# Fitting a minibinder to a ketopantoate reductase C-terminal domain

A surface that mixes hydrocarbon with charge poses a double problem: a binder must cover the nonpolar side chains while leaving polar groups either a partner or access to water. Such was the mostly helical site on this target, a ketopantoate reductase C-terminal domain-containing protein from Burkholderiales.

Target sequence: MLDAAGLPTTASEDIRRDLWVKLLGNACANPLSVLTQASTDRLLDDAHTRAAYAQLMGECLAIGKAAGLAIEIDIATRMAQSRALGTVKTSMLQDLEAGRALELDAILGAPLECAARLGVEAPLMRTVLALARLRATPAG

Starting 66-residue minibinder: DDNDDRILIIVEIYDKKTGELKKRESKYDDDGRDDDYFLYKVLLANLLTDPDFINKYDMKLIREKV

Co-folded model of the target and the binder:
Amino acid sequence: MLDAAGLPTTASEDIRRDLWVKLLGNACANPLSVLTQASTDRLLDDAHTRAAYAQLMGECLAIGKAAGLAIEIDIATRMAQSRALGTVKTSMLQDLEAGRALELDAILGAPLECAARLGVEAPLMRTVLALARLRATPAG
Amino acid sequence: DDNDDRILIIVEIYDKKTGELKKRESKYDDDGRDDDYFLYKVLLANLLTDPDFINKYDMKLIREKV
Repeated sequence: MLDAAGLPTTASEDIRRDLWVKLLGNACANPLSVLTQASTDRLLDDAHTRAAYAQLMGECLAIGKAAGLAIEIDIATRMAQSRALGTVKTSMLQDLEAGRALELDAILGAPLECAARLGVEAPLMRTVLALARLRATPAG
Repeated sequence: DDNDDRILIIVEIYDKKTGELKKRESKYDDDGRDDDYFLYKVLLANLLTDPDFINKYDMKLIREKV
């Protein structure tokens, strides 16, 4: 389990690949949890948000592949691993609740810039970023 | 507990072929929450500035108690 083990505990020869795999989980769970205020188990138990989760994961994987990262991940298996986290709030949802800035540029913004440069379509990721940015903006 | 100890997180980027250090970034891990975002920022900044980054360079992660 790459995500649960963290980067320093793997015998990986390529921490860039490991980072992208971890980013992949965070990019799906964190923005969706901010938008819905739902834990990952709820996101993955609902058929419609599960489908959105899977599409985000597919978009992130396509970007990594185009960037030259050799990533072979079964999306269904990776989602089941994320589901096993249960009711734990994502770090981004915790940040939203505490009034802290959200790390949307690192999680979605920069991957989308990579997608544009590499010619990869990421329409759901772009939409989710726009929505999450507005959600993070205090109503004024 | 680590009352006096701090952890310094260091990312080194080096040329795969020559071993030459290209860049070194670091931050203190004062709360443990920011490691992922720091590491993502380093990776993504390099991907954005060098389309051949994956083929030319590697990253090494080092944690030092200071």

Every structure here was computed, and every binding outcome was inferred from those models rather than measured.

The binder laid a helix across target L19, W20, L23 and A110, while the following loop and strand met target I15 and R16. All mutations were in the binder, and each variant was compared with the best design so far, called the reference.

## D58T and L61S

D58T with L61S was predicted to stabilize the complex. Binder D58 had only grazed target R16, whereas T58 rested against target D14. Binder S61 gave up most of the leucine's contact with target I15, but binder M59 gained backbone hydrogen bonds to target D14 and I15. Removing a carboxylate near an acidic residue may have let the strand settle closer. Both mutations were carried forward.

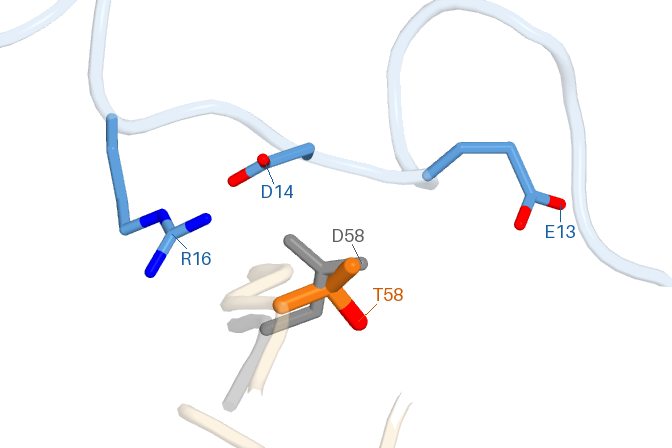
D58T near target E13, D14 and R16, with the old side chain gray, the new one orange and target residues blue. These views use one predicted model apiece and draw its polar contacts as dashes; the discussion ignores those that don't recur across predictions.

## L39M, Y40F and M59I

Predicted binding was far weaker with L39M, Y40F and M59I, and no reliable placement emerged. In the reference, binder L39 touched target L19, binder M59 lay against target I15 and R16, and binder Y40 hydrogen-bonded to target N26. Losing the tyrosine hydroxyl was one plausible cause, inseparable from the other changes.

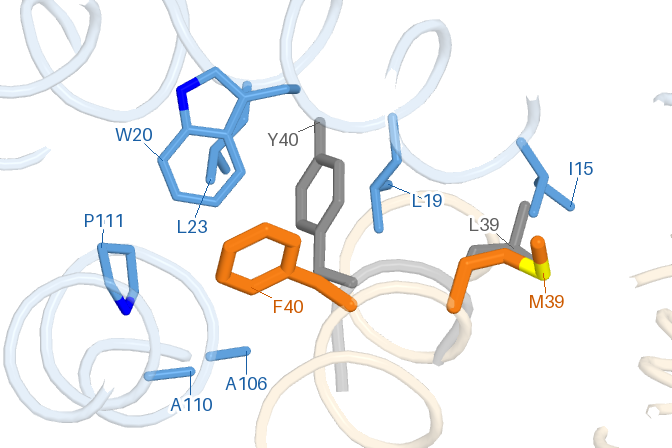
Y40F and L39M among target I15, L19, W20 and L23.

## Y37F, K41Y and P51V

Y37F, K41Y and P51V made a much poorer predicted binder, whose position on the target was uncertain. The mutations removed the groups through which binder Y37 hydrogen-bonded to target S91 and binder K41 formed a salt bridge with target E103. These polar links may have helped orient the helix. Binder P51 had no consistent contact.

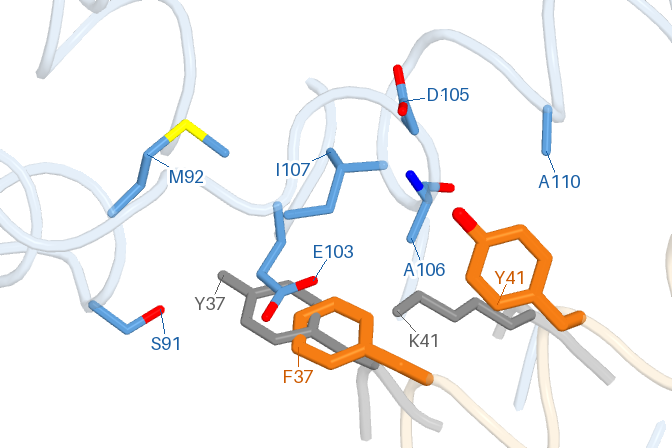
Y37F and K41Y near target S91, M92, E103 and A106.

## R33Y and L48K

The predicted effect of R33Y with L48K was strongly negative, leaving no trustworthy bound model. Binder R33 had paired with target D95 and E103, which neutral tyrosine could not do by charge. Binder L48 had covered target E113 and C114, where lysine might have been costly to bury.

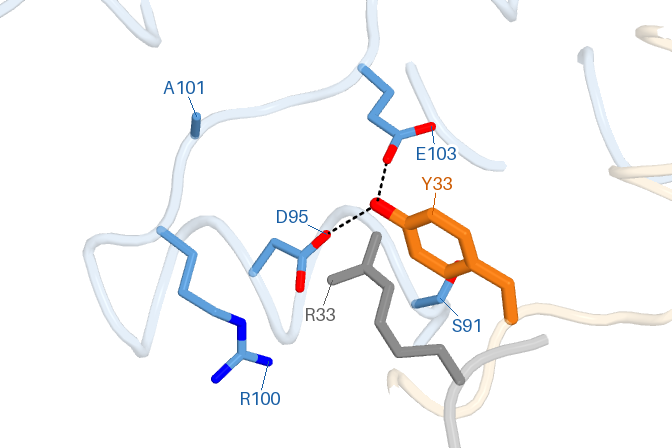
R33Y beside target D95, R100 and E103.

## K16E, Y40F and T58K

K16E, Y40F and T58K were predicted to be severely damaging. The charge changes looked complementary, since binder K16 sat near target R16 and binder T58 touched target D14, yet the complex could not be modelled confidently. The recurrence of Y40F cast suspicion on losing the hydrogen bond to target N26, without isolating it.

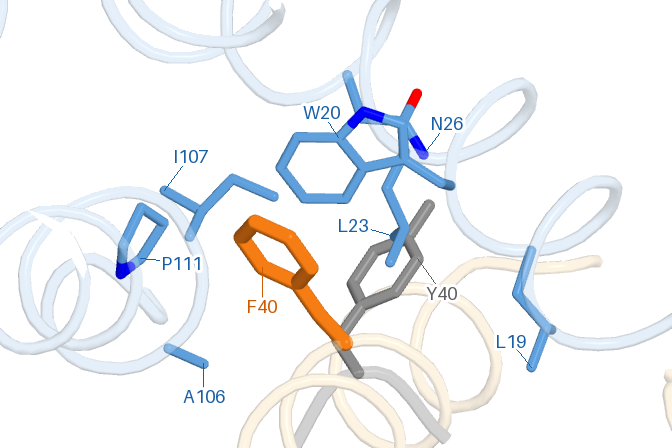
Y40F among target L19, L23, N26 and I107.

## R33Y, L44Y and M59K

Together, R33Y, L44Y and M59K were predicted to destabilize the complex greatly. They removed binder R33's salt-bridging charge, added a hydroxyl where binder L44 met target W20, A110 and P111, and put a positive charge where binder M59 touched target R16. Without a dependable structure, each remained a possible cause.

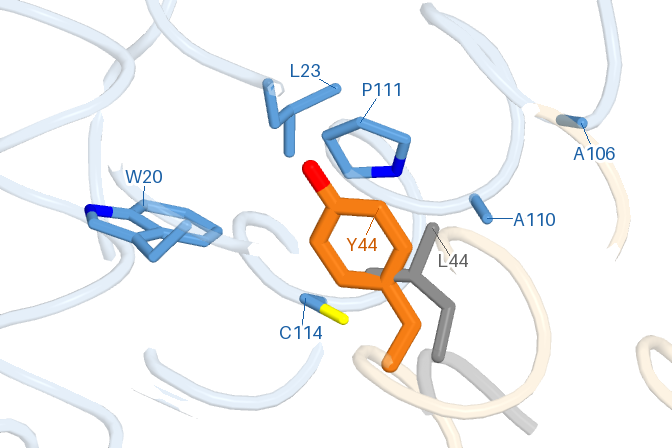
L44Y facing target W20, A110 and P111.

## Y37T, L43F and L44F

With Y37T, L43F and L44F, predicted binding was weaker. Both phenylalanines reached further: binder F43 added target W20, and binder F44 added target L23 and C114. However, binder T37 lost the tyrosine's contacts with target S91 and I107, binder L47 left target W20, and binder F53 left target R16. These losses apparently outweighed the new packing.

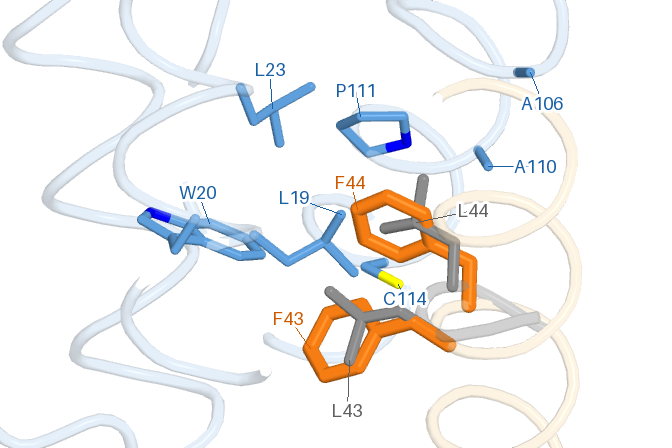
L44F and L43F near target L19, W20, L23 and C114.

## I7V, L43M and L44F

I7V, L43M and L44F gave a better predicted binder. Binder F44 kept the leucine's contacts with target W20, A110 and P111 and again reached target L23 and C114, suggesting that this nonpolar pocket had room for a ring. Binder M43 added target W20, and its flexibility may have suited the larger neighbor. Binder Y40 regained a hydrogen bond to the backbone of target L23, while binder position 7 made no steady contact. This variant became the reference.

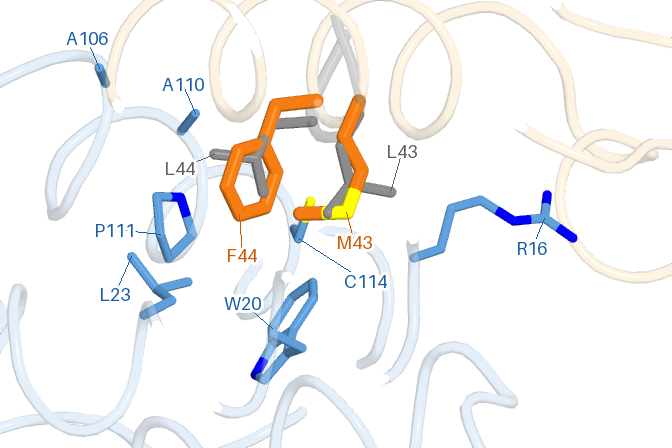
L44F and L43M near target R16, W20, L23 and C114.

## Y37F, M59K and K60E

Predicted binding fell sharply with Y37F, M59K and K60E, and the bound arrangement was unresolved. Binder K59 may have been repelled by target R16, which methionine had lain against. In this reference, binder Y37 touched target E103, A106 and I107 without bonding to target S91, so that bond offered no ready explanation. Binder K60 had only skimmed the target.

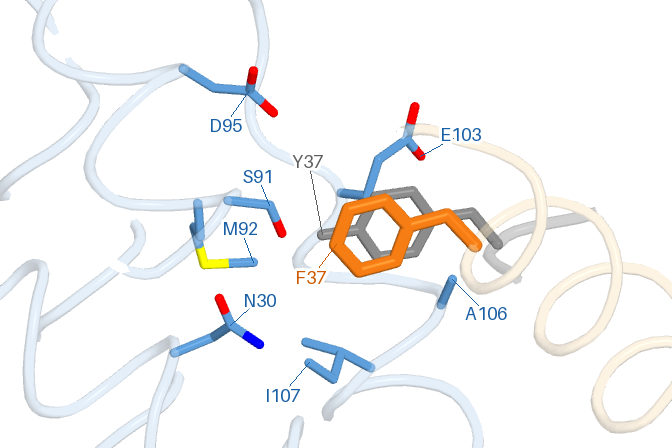
Y37F beside target S91, E103, A106 and I107.

## M43F, L48N and M59H

M43F, L48N and M59H had a large negative predicted effect. Binder F43 lost the methionine's contact with target W20. Binder H59 still touched target I15 and R16 but lacked the backbone hydrogen bonds to target D14 and I15, and binder T58 left target D14. A new hydrogen bond from binder N48 to target E113 seemingly could not offset the loosened strand.

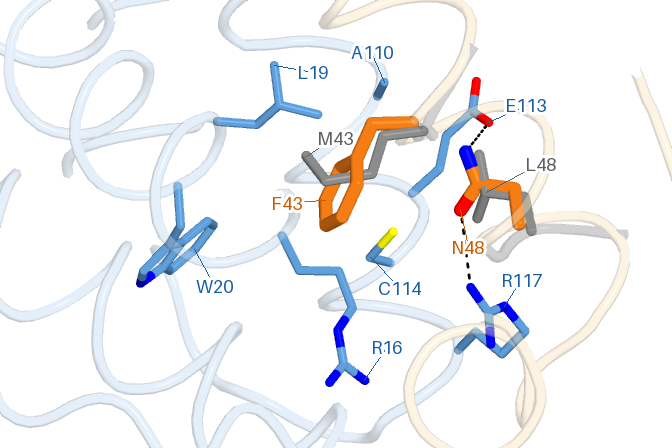
L48N and M43F near target L19, W20, E113 and C114.

## I9V, P51L and F53S

The combination of I9V, P51L and F53S was predicted to be advantageous. Where proline had made no lasting contact, binder L51 reached target R117 and L118, plausibly extending the buried surface. Binder S53 gave up the ring's packing against target R16 but kept its backbone hydrogen bond there. Binder position 9 stayed outside the interface, while binder Y37 picked up target M92. All three mutations entered the reference.

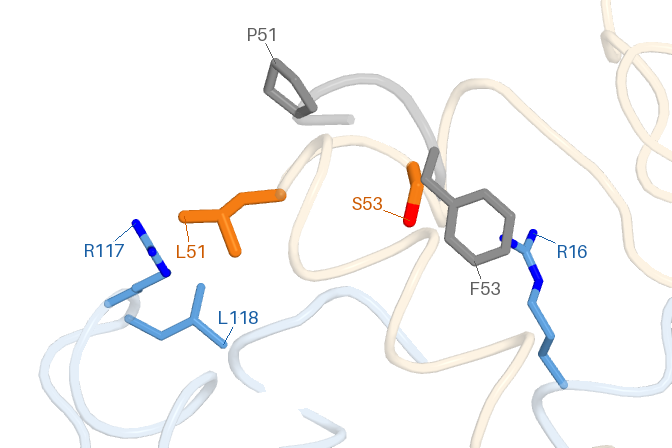
P51L and F53S with target R16, R117 and L118.

## R33L, F44Y and M59V

R33L, F44Y and M59V produced a far poorer predicted binder. Binder L33 lost the arginine's salt bridge to target D95 and hydrogen bond to target S91. Binder Y44 bonded to the backbone of target A106 but withdrew from target L23 and C114. Binder V59 kept the backbone bond to target I15 and lost that to target D14. The cost may have been spread across these sites.

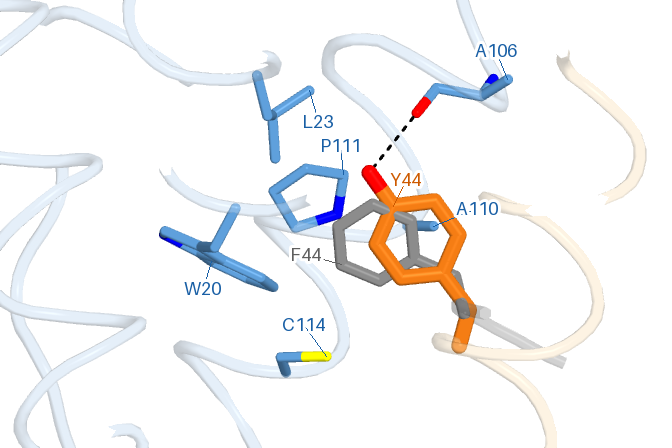
F44Y among target W20, L23, A106 and C114.

## Y37L and F44Y

Y37L with F44Y was predicted to destabilize the complex. Binder L37 retained target E103 and I107 but lost the hydrogen bond to target S91 and packing with target M92 and A106, probably through its shorter reach. Binder Y44 again bonded to the backbone of target A106 while losing target C114.

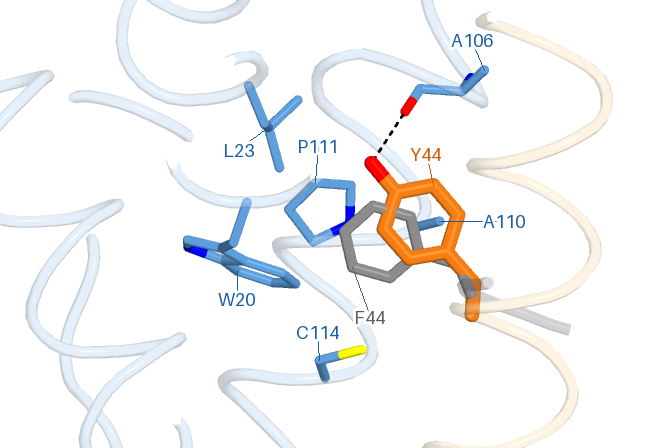
F44Y near target A106, A110, P111 and C114.

## D35E, F44Y and T49N

Predicted binding was weaker for D35E, F44Y and T49N. Binder positions 35 and 49 had little or no target contact before or after, making F44Y the likeliest cause, though unproven. Its hydrogen bond to target A106 may not have repaid stripping water from the hydroxyl and losing contact with target C114.

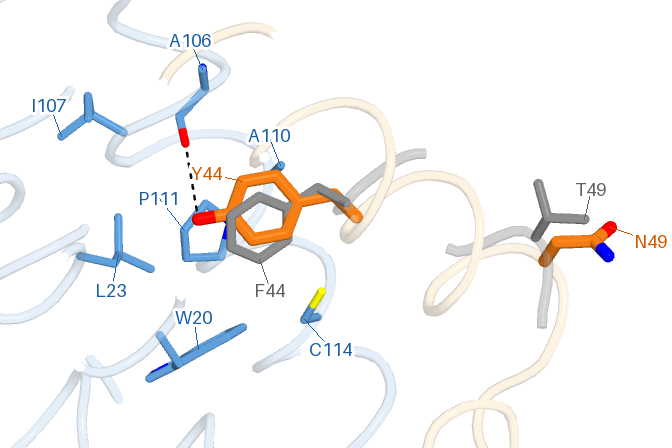
F44Y and T49N with target W20, L23, A106 and C114.

## Y37L, F44Y and E64R

The predicted effect of Y37L, F44Y and E64R was negative. Binder L37 kept only target E103 among the tyrosine's partners, and binder Y44 repeated its exchange of target C114 for A106. Binder position 64 had no steady contact with either charge, so the helix mutations seemed the more probable explanation.

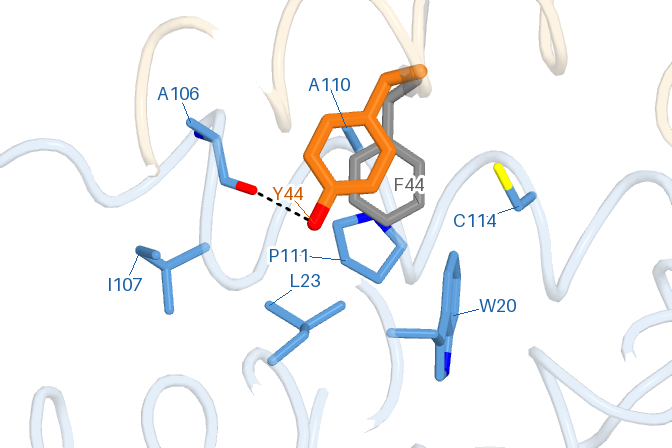
F44Y facing target W20, A106, I107 and C114.

## Y40L, K41Q and I54L

Y40L, K41Q and I54L were predicted to be highly damaging. Binder L40 still touched target L19 and L23 but lost the tyrosine's hydrogen bonds and its reach to target N26, A106 and I107. Neutral binder Q41 forfeited the salt bridge with target E103. Binder L54 preserved the isoleucine's contacts, which pointed toward the other two mutations.

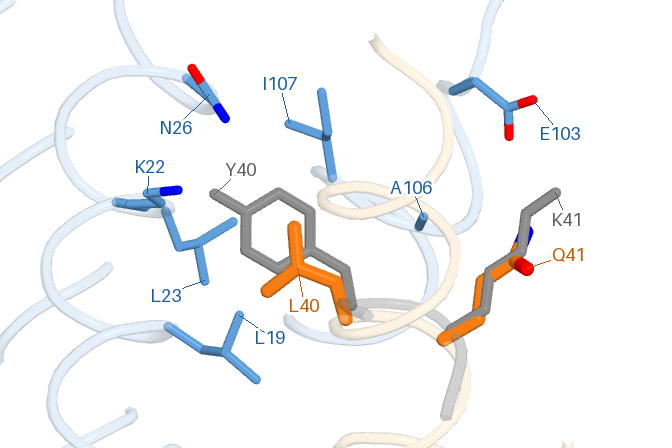
Y40L and K41Q near target L19, L23, N26 and E103.

## The resulting design

The best design was the reference established by I9V, P51L and F53S, which also carried I7V, L43M, L44F, D58T and L61S. Its interface was confidently modelled, and its predicted binding was far stronger than the starting design's.

Final sequence: DDNDDRVLVIVEIYDKKTGELKKRESKYDDDGRDDDYFLYKVMFANLLTDLDSINKYTMKSIREKV

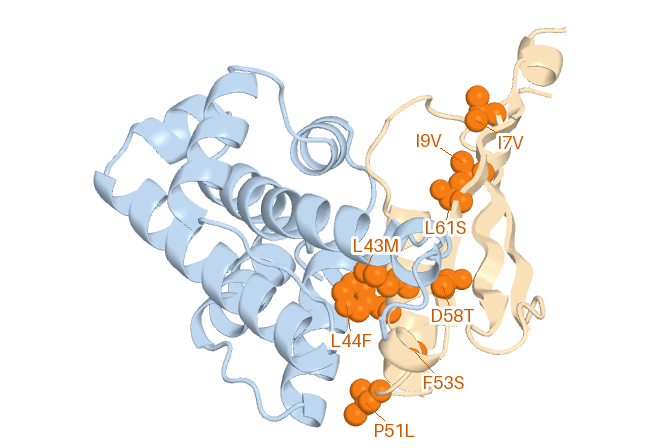
The whole final complex, with the target pale blue, the binder pale orange and side chains that differ from the start as orange spheres.

## What the predictions favored at this site

Because mutations came in groups, these preferences were inferences. At the center, the predictions favored a nonpolar helix face: phenylalanine at binder position 44 in the pocket around target W20, flexible methionine at 43, and leucines at 47 and 48. Leucine at binder position 51 extended this surface toward target L118.

Beside that core, they favored keeping polar anchors: binder Y37 and Y40, which combined ring packing with hydrogen bonds to target S91 and N26, and positive binder R33 and K41 opposite target D95 and E103. Along target D14 to R16, they favored backbone hydrogen bonding, with threonine at binder position 58 and methionine at 59.

The changes to avoid were those that accompanied weaker predicted binding: shrinking either anchoring tyrosine or removing its hydroxyl, neutralizing binder R33 or K41, replacing binder M59, placing phenylalanine at binder position 43, and introducing polar groups at binder positions 44 or 48, even when they made a new hydrogen bond.